# A minibinder for the Geobacillus DUF2642 domain-containing protein

The target is the DUF2642 domain-containing protein from Geobacillus.

Target sequence: MDFAATFEEQLRRLIGETLQVATDNNLIEGQLTDVEDGTIEIQAEAGGYERETRTVLIPLTAVNFVREV

Starting binder, the first parent: SEKEKLERILERLLEMYKENPDKNIDILFNFKDEKELKLMIQIVEKIFEIAKKKELEEDKEDIEFIKSVLEILKEYLQ

Computed backbone of the complex, before any changes:
Amino acid sequence: MDFAATFEEQLRRLIGETLQVATDNNLIEGQLTDVEDGTIEIQAEAGGYERETRTVLIPLTAVNFVREV
Amino acid sequence: SEKEKLERILERLLEMYKENPDKNIDILFNFKDEKELKLMIQIVEKIFEIAKKKELEEDKEDIEFIKSVLEILKEYLQ
Repeated sequence: MDFAATFEEQLRRLIGETLQVATDNNLIEGQLTDVEDGTIEIQAEAGGYERETRTVLIPLTAVNFVREV
Repeated sequence: SEKEKLERILERLLEMYKENPDKNIDILFNFKDEKELKLMIQIVEKIFEIAKKKELEEDKEDIEFIKSVLEILKEYLQ
């Protein structure tokens, strides 16, 4: 089994979903908007009054797991 | 070490569960290879055995969550 390719393929099926993305040092929550070139794109809310979001780019190799919210 | 990394990953997962025990267990793990997966299974099995041995009522939901994680991990071996 190619674990890395399987993980990437399963993530692509989750584009549009809100996820919690766990790395060694961070937990990023936001909408998964793209999976490309060994990188995932998360639209994470910065918190605060309203509509402040940040695009967070995370290498696939840095992701330990994801959880659907 | 690899074992220590996997233990920290599991600790984070348990913390997330306790913060929101609504128990969305749709978890997708990123394993590098079968060796890493099998090591995680061993760690979770050990934690499950320890938790069952204590059998405290307040741990009952934690035990069910740990069992669910173990079942998810074992499906990766298929």

All structures and binding changes described here are predictions of a computational model, not experimental observations.

## The paired strand and its flanks

The first mutant carries D26N and F31L, in the loops at either end of the binder's strand. D26 shares a backbone hydrogen bond with target E68 and rests against it despite their like charges, while F31 lies against target F3. The predicted outcome is a loss of binding, and the parent is kept. N26 retains both contacts without the repulsion, but L31 only grazes target F3 and A4. The lost aromatic contact is a plausible cause, though neither change is tested alone.

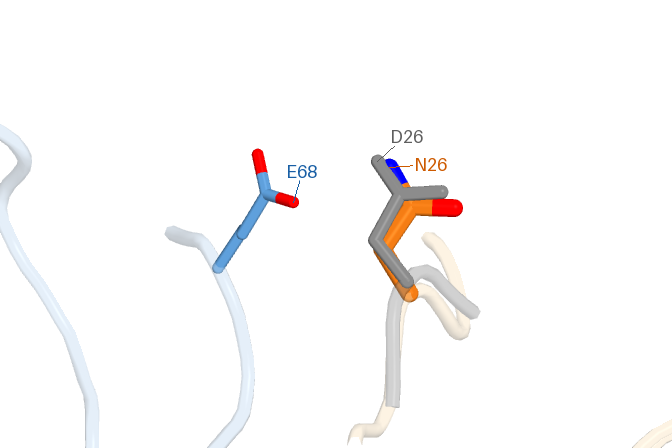
D26N beside target E68, with the old side chain in gray, the new one in orange and the target in blue. Here and below, any dashes link polar atoms that lie close in one sampled model; a bond that most other predictions lack is treated as absent in the text.

The next mutant combines I9N in the first helix with L28V in the strand. I9 touches target N64 and F65; L28 sits against target F7, Q10, L11 and V66 and pairs with the V66 backbone. Binding-wise, the mutant is predicted to be essentially unchanged, and it is not adopted. N9 adds a hydrogen bond to target N64, V28 falls short of target L11, and binder R12 trades a bond to target D24 for contact with A22. Small gains and losses may cancel.

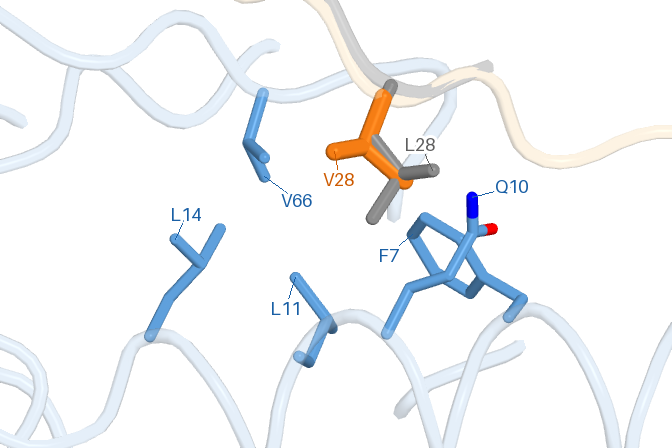
L28V among target F7, Q10, L11, L14 and V66.

L13F enlarges a first-helix residue that rests on target F65, and D26N again neutralizes the side chain beside target E68. As modeled, the pair appears to impair binding, so the parent stays. Both positions keep their partners, and the backbones of binder M16 and N20 even gain hydrogen bonds to target R67. These contacts do not explain the loss, but removing the like charge has now twice failed to bring a net benefit.

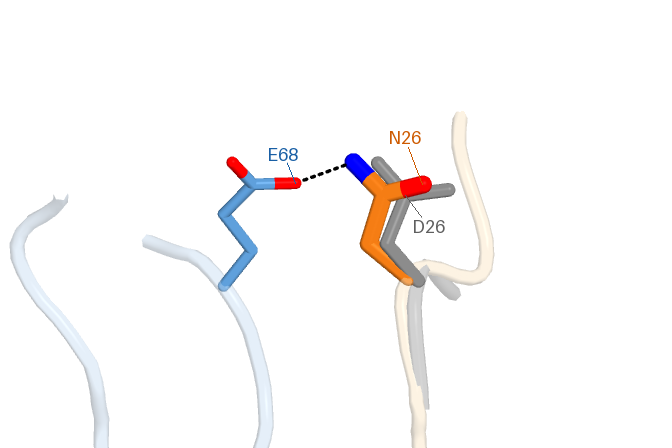
D26N next to target E68.

L13V and F29W shrink one of the binder side chains touching target F65 and enlarge another, in the first helix and the strand respectively. The changes seem to do little to predicted binding and are set aside. V13 still reaches target F65, W29 only skims that residue and its neighbors, and binder K23 picks up target V69. The site apparently tolerates this exchange of one hydrophobic pair for another.

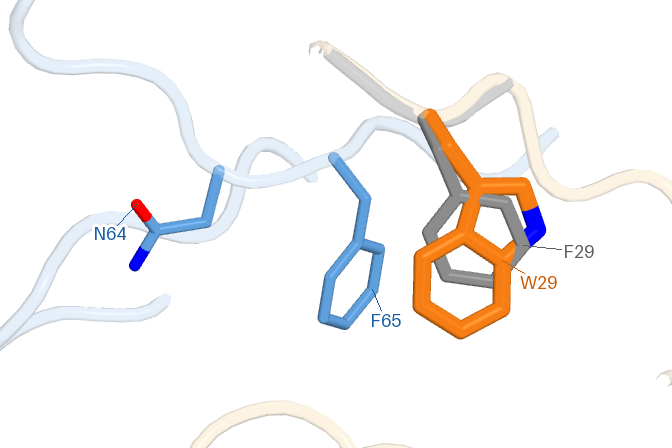
F29W near target N64 and F65.

K23Q alters a loop residue that brushes target R67, while F29T replaces the strand's ring on target F65 with a small polar side chain. The computed outcome is a large loss of binding, and the parent remains. The mutant cannot be placed reliably on the target, so it has no contacts to interpret. One inference is that threonine lacks the nonpolar bulk to cover target F65 or support the strand, although K23Q may contribute.

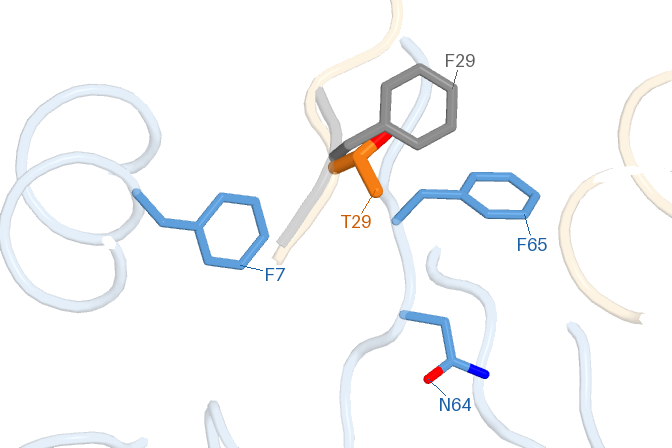
F29T with target F7, N64 and F65.

L28W puts a bulky ring where leucine meets target F7, Q10, L11 and V66, and D33Y changes a loop residue at the fringe of target F3. In terms of predicted binding, this mutant is impaired, and it is dropped. W28 keeps the backbone pairing and reaches target L14 and E68 in place of L11, while binder Y76 settles against target F3. The wider contact brings no net gain, and it is unclear which change is responsible for the loss.

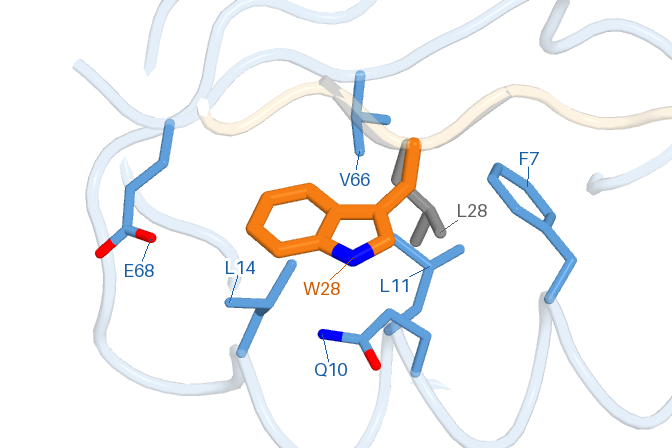
L28W amid target F7, Q10, L11, L14, V66 and E68.

## The helices and loops around the strand

N24V changes a loop residue whose backbone hydrogen-bonds to target R67. With it comes Y76W in the third helix, where tyrosine lightly touches target M1 and F3. In the model, the combination appears to impair binding severely and is not kept. No dependable bound arrangement emerges. Asparagine can adopt backbone angles that branched valine resists, so the loop may be distorted, but the larger ring at position 76 could equally be at fault.

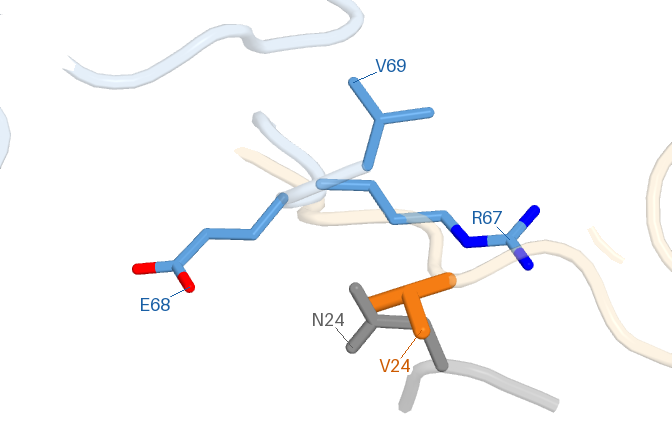
N24V, with the mutant laid onto the parent's pose, near target R67, E68 and V69.

E34L and L37N replace the second-helix residues that lie against target F3. These changes seem to hurt predicted binding badly, and the parent stands. Neither new residue holds a lasting contact with the target, and a new hydrogen bond from binder K5 to target N64 does not compensate. The target's ring probably loses its cover, since asparagine offers little nonpolar surface and leucine has a different reach from glutamate.

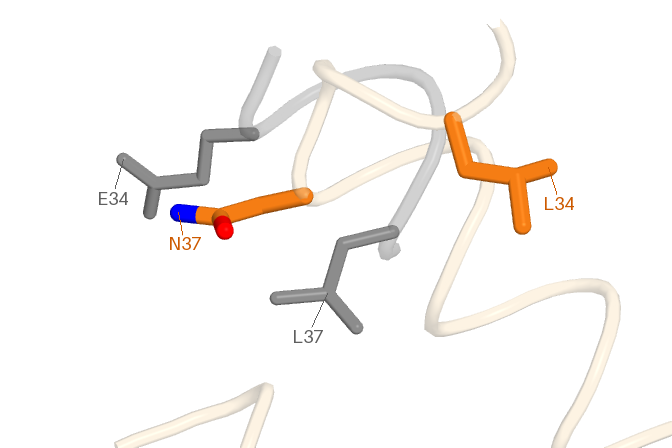
E34L and L37N, with the parent laid onto the mutant's pose and no target residue close enough to draw.

R12Q and L28A shorten side chains in the first helix and the strand. R12 hydrogen-bonds to the backbone of target T23, D24 and N26 and leans on F65; L28 contacts target F7, Q10, L11 and V66. The predicted outcome is a gain in binding, and this mutant becomes the parent.

Q12 keeps the contacts with target T23 and F65. A28 still touches target F7 and Q10 and pairs with the V66 backbone. Elsewhere, binder Y76 gains a hydrogen bond to target Q10, and the backbone of binder N20 gains one to target R67. The smaller residues may let the binder settle more favorably as a whole, though the credit cannot be divided between them.

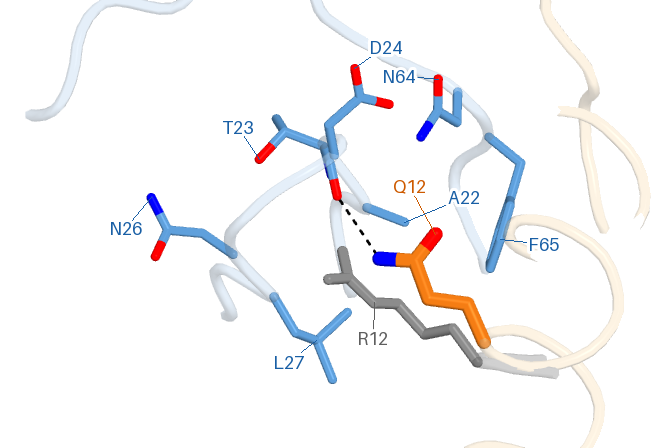
R12Q beside target A22, T23, D24, N26, L27, N64 and F65.

On this new parent, F29N removes the strand's ring from target F65, and D33N neutralizes the loop residue bordering target F3. Binding-wise, the mutant is predicted to be greatly impaired, and it is discarded. The model finds no trustworthy placement for it. The resemblance to the F29T mutant, which had a different companion change, suggests that position 29 does not tolerate a small polar side chain.

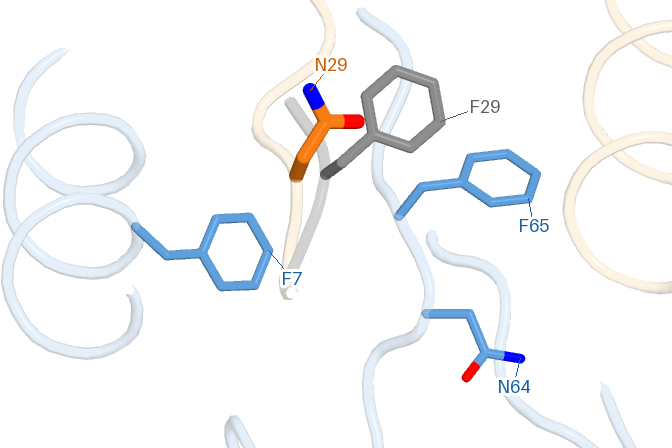
F29N with target F7, N64 and F65.

E34Y introduces a ring where the second helix meets target F3, and Y76W replaces the tyrosine that now touches and hydrogen-bonds to target Q10. When modeled, these changes appear to weaken binding sharply, leaving the parent in place. Y34 still meets target F3, and W76 spreads over target M1, F3, T6 and Q10. However, target Q10 loses both the hydrogen bond and its contact with binder A28, so the larger rings may be disturbing the fit.

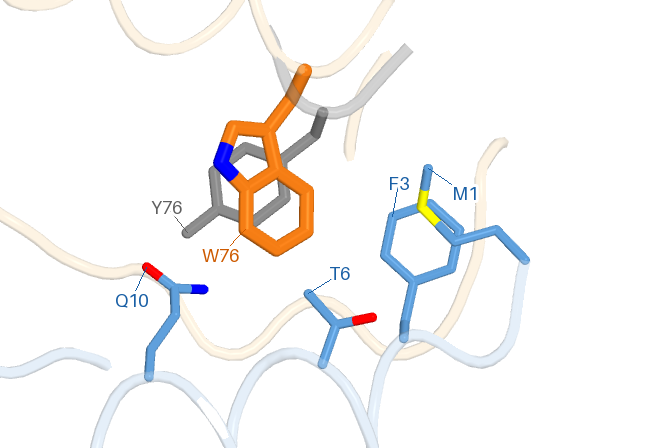
Y76W against target M1, F3, T6 and Q10.

I9Y enlarges the first-helix residue lying on target N64 and F65, while D33Y returns at the edge of target F3. The changes seem to hurt computed binding greatly and are not retained. Y9 hydrogen-bonds to target N64 but leaves F65, and Y33 stays peripheral. The earlier N9 also bonded to target N64, but kept F65 and was tolerated. Lost packing may therefore matter here, although D33Y has now appeared in two impaired mutants.

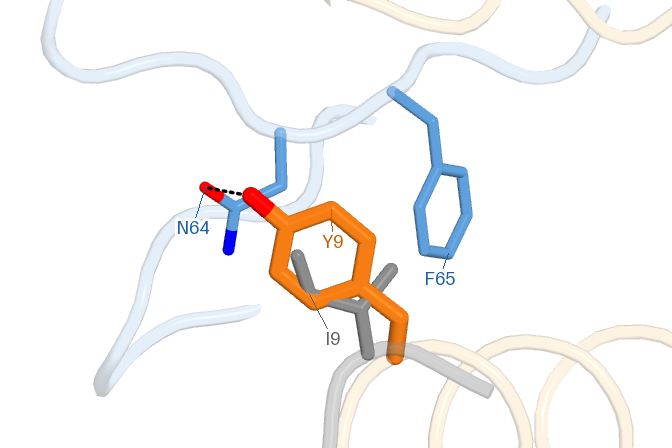
I9Y beside target N64 and F65.

## The hydrophobic surfaces at target F65, F7 and F3

M16L alters a first-helix residue that spans target Q20, L27, F65 and R67, and A28F places a ring where alanine touches target F7 and Q10. The expected outcome is no real change in binding, so the parent is kept. L16 stops packing against target R67 but preserves its backbone bond there. F28 contacts target Q10, L14 and V66 and leaves F7, while binder Y76 loses its bond to target Q10. The new packing may roughly repay what is lost.

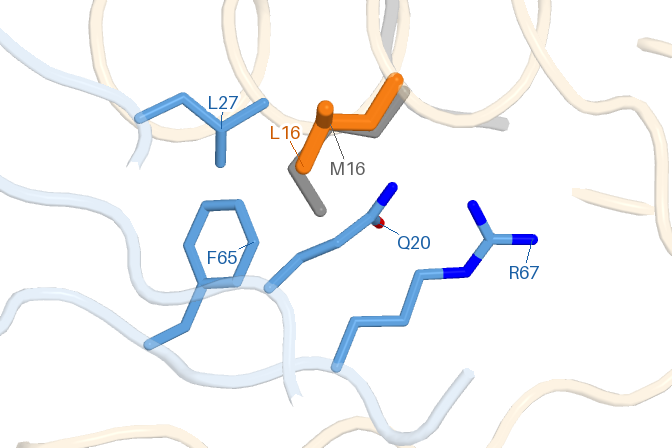
M16L among target Q20, L27, F65 and R67.

A28S and F29Y each add a hydroxyl to the strand, where A28 touches target F7 and Q10 and F29 rests on target F65. For predicted binding, the mutant is severely impaired, and it goes no further. S28 keeps the backbone pairing and target F7 but loses Q10, and Y29 makes only glancing contacts. Burying hydroxyls without good partners is costly, which may explain why this mutant suffers when the one with an equally loose W29 did not.

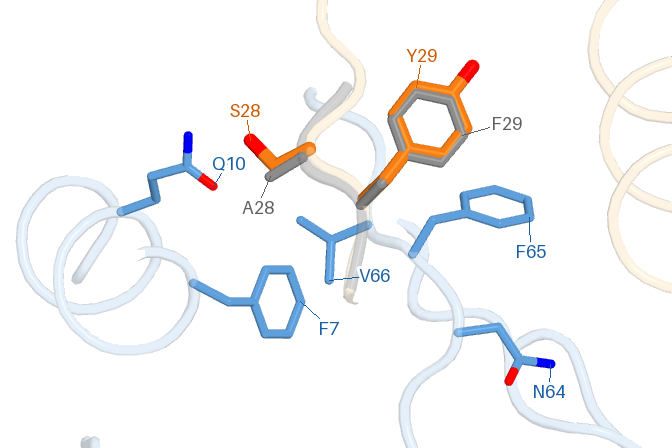
A28S and F29Y facing target F7, Q10, N64, F65 and V66.

Y17W enlarges a first-helix residue that grazes target R67, and L37I shifts the branch point of a second-helix side chain on target F3. The modeled pair appears to impair binding and is left behind. W17 remains marginal and I37 still meets target F3. Yet binder F31 loses that ring, and target Q10 loses its contact with binder A28 and its bond to Y76. A small shift in helix packing may be spreading through the interface.

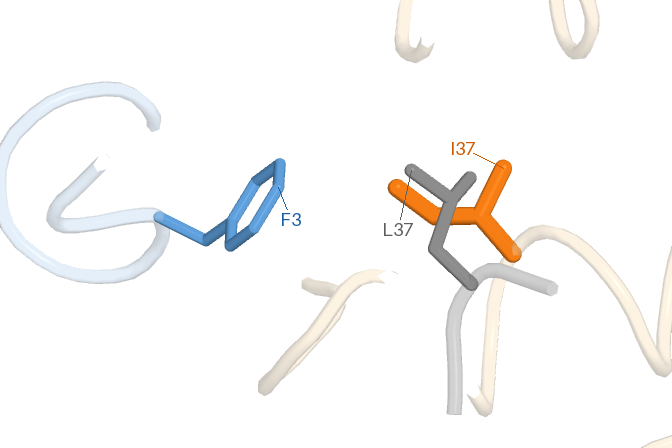
L37I against target F3.

A28Y replaces the alanine beside target F7 and Q10, and D33M changes the loop residue just within reach of target F3. These changes seem to hurt predicted binding, and the parent carries on. Y28 contacts target Q10, L14, V66 and E68 and hydrogen-bonds to E68, while M33 stays marginal. As with F28, the contact with target F7 and the bond from binder Y76 to target Q10 disappear. Since that mutant was tolerated, the added hydroxyl or the different companion change may tip the balance.

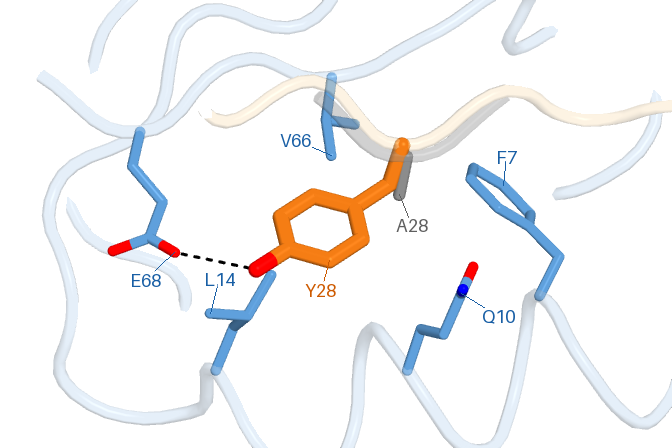
A28Y among target F7, Q10, L14, V66 and E68.

I27V trims a strand residue lying on target F65 and R67, and F31Y adds a hydroxyl to the loop ring on target F3. The predicted outcome is a large loss of binding, and neither change is kept. The model cannot settle on a complex, so the cause is uncertain. A gap beside target F65 or a polar group against target F3 could each be costly, conservative though both changes look.

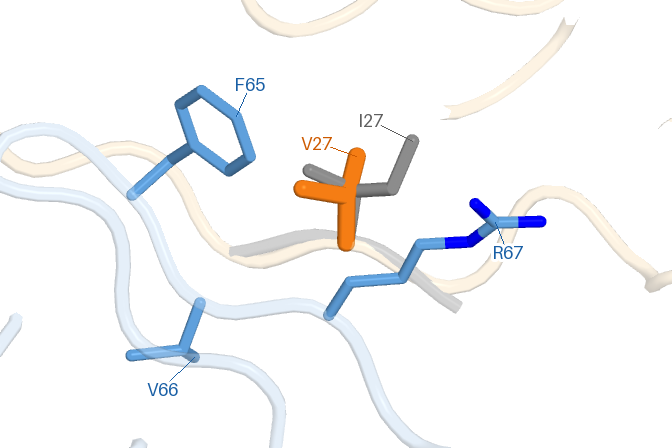
I27V beside target F65, V66 and R67.

## The rims of the interface

K32L changes a loop residue that brushes target F3, and E34D shortens the second-helix glutamate resting on the same ring. In the model, they appear to impair binding heavily, and the parent is retained. Neither new side chain maintains contact with the target, and binder A28 loses target Q10, although binder Y76 gains target F3. Aspartate preserves the charge, so any role of position 34 in this loss probably reflects its shorter reach or weaker preference for helices.

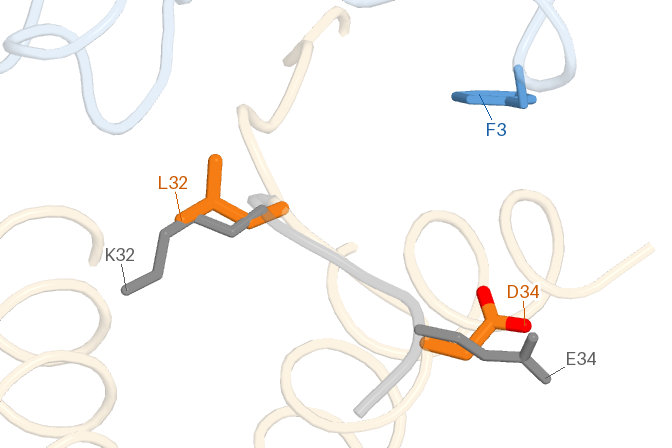
E34D and K32L near target F3.

M16A cuts back the first-helix side chain spanning target Q20, L27, F65 and R67. N20K lengthens a nearby loop residue whose backbone hydrogen-bonds to target R67. The changes seem to help predicted binding, and both are carried forward.

A16 still touches target L27 and F65, and its backbone bonds to target Q20 and R67. K20 keeps its backbone bond, forms a salt bridge with target E29 and lies against target V69, while binder Q12 gains a bond to the backbone of target N26. Lysine plausibly suits this rim by offering both a positive tip and a nonpolar stem, and alanine may let the helix approach more closely. Neither effect is isolated.

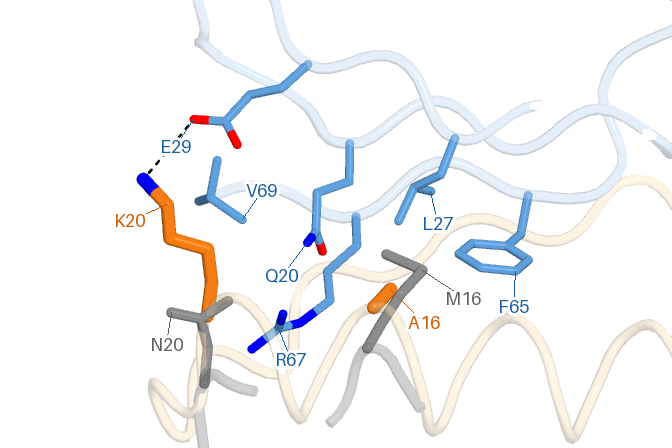
M16A and N20K with target Q20, L27, E29, F65, R67 and V69.

## The whole interface

The best design carries R12Q, M16A, N20K and L28A. It is predicted to bind far better than the starting binder, and its interface is modeled with confidence.

Final sequence: SEKEKLERILEQLLEAYKEKPDKNIDIAFNFKDEKELKLMIQIVEKIFEIAKKKELEEDKEDIEFIKSVLEILKEYLQ

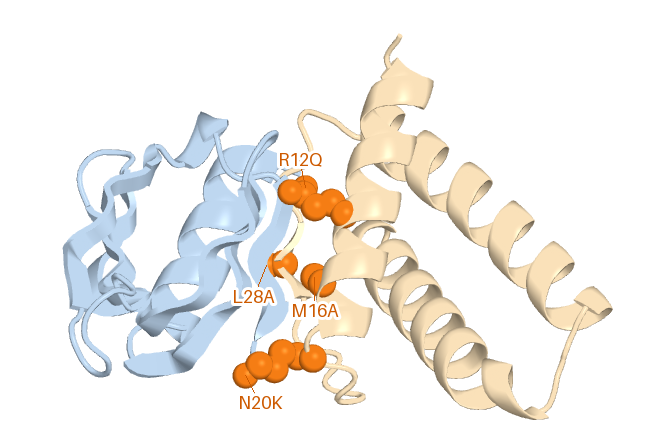
The final complex, with the target in pale blue, the binder in pale orange and the side chains that differ from the start as orange spheres.

The predictions favor a binder whose residues 26 to 30 pair, backbone to backbone, with target E68, V66 and N64, with binder N30 also bonding to the backbone of target L60 and V63. Hydrophobic packing flanks this pairing. Binder I9, L13, I27 and F29 surround target F65, while binder F31, L37 and the long side chain of E34 cover target F3.

Around that core, the favored combination has alanine at binder positions 16 and 28, glutamine at 12 to bond with the target backbone, lysine at 20 to reach target E29, and tyrosine at 76 to bond with target Q10. Larger residues at position 28 are sometimes tolerated, but no mutant with a ring there is predicted to improve binding.

The predictions disfavor mutants with small polar residues or tyrosine at binder position 29, replacements of F31, E34 or L37, or tryptophan at 76. Those that neutralize D26 or replace D33 also fare worse. Because every change was made with a companion, these preferences are firmest where different pairings agree.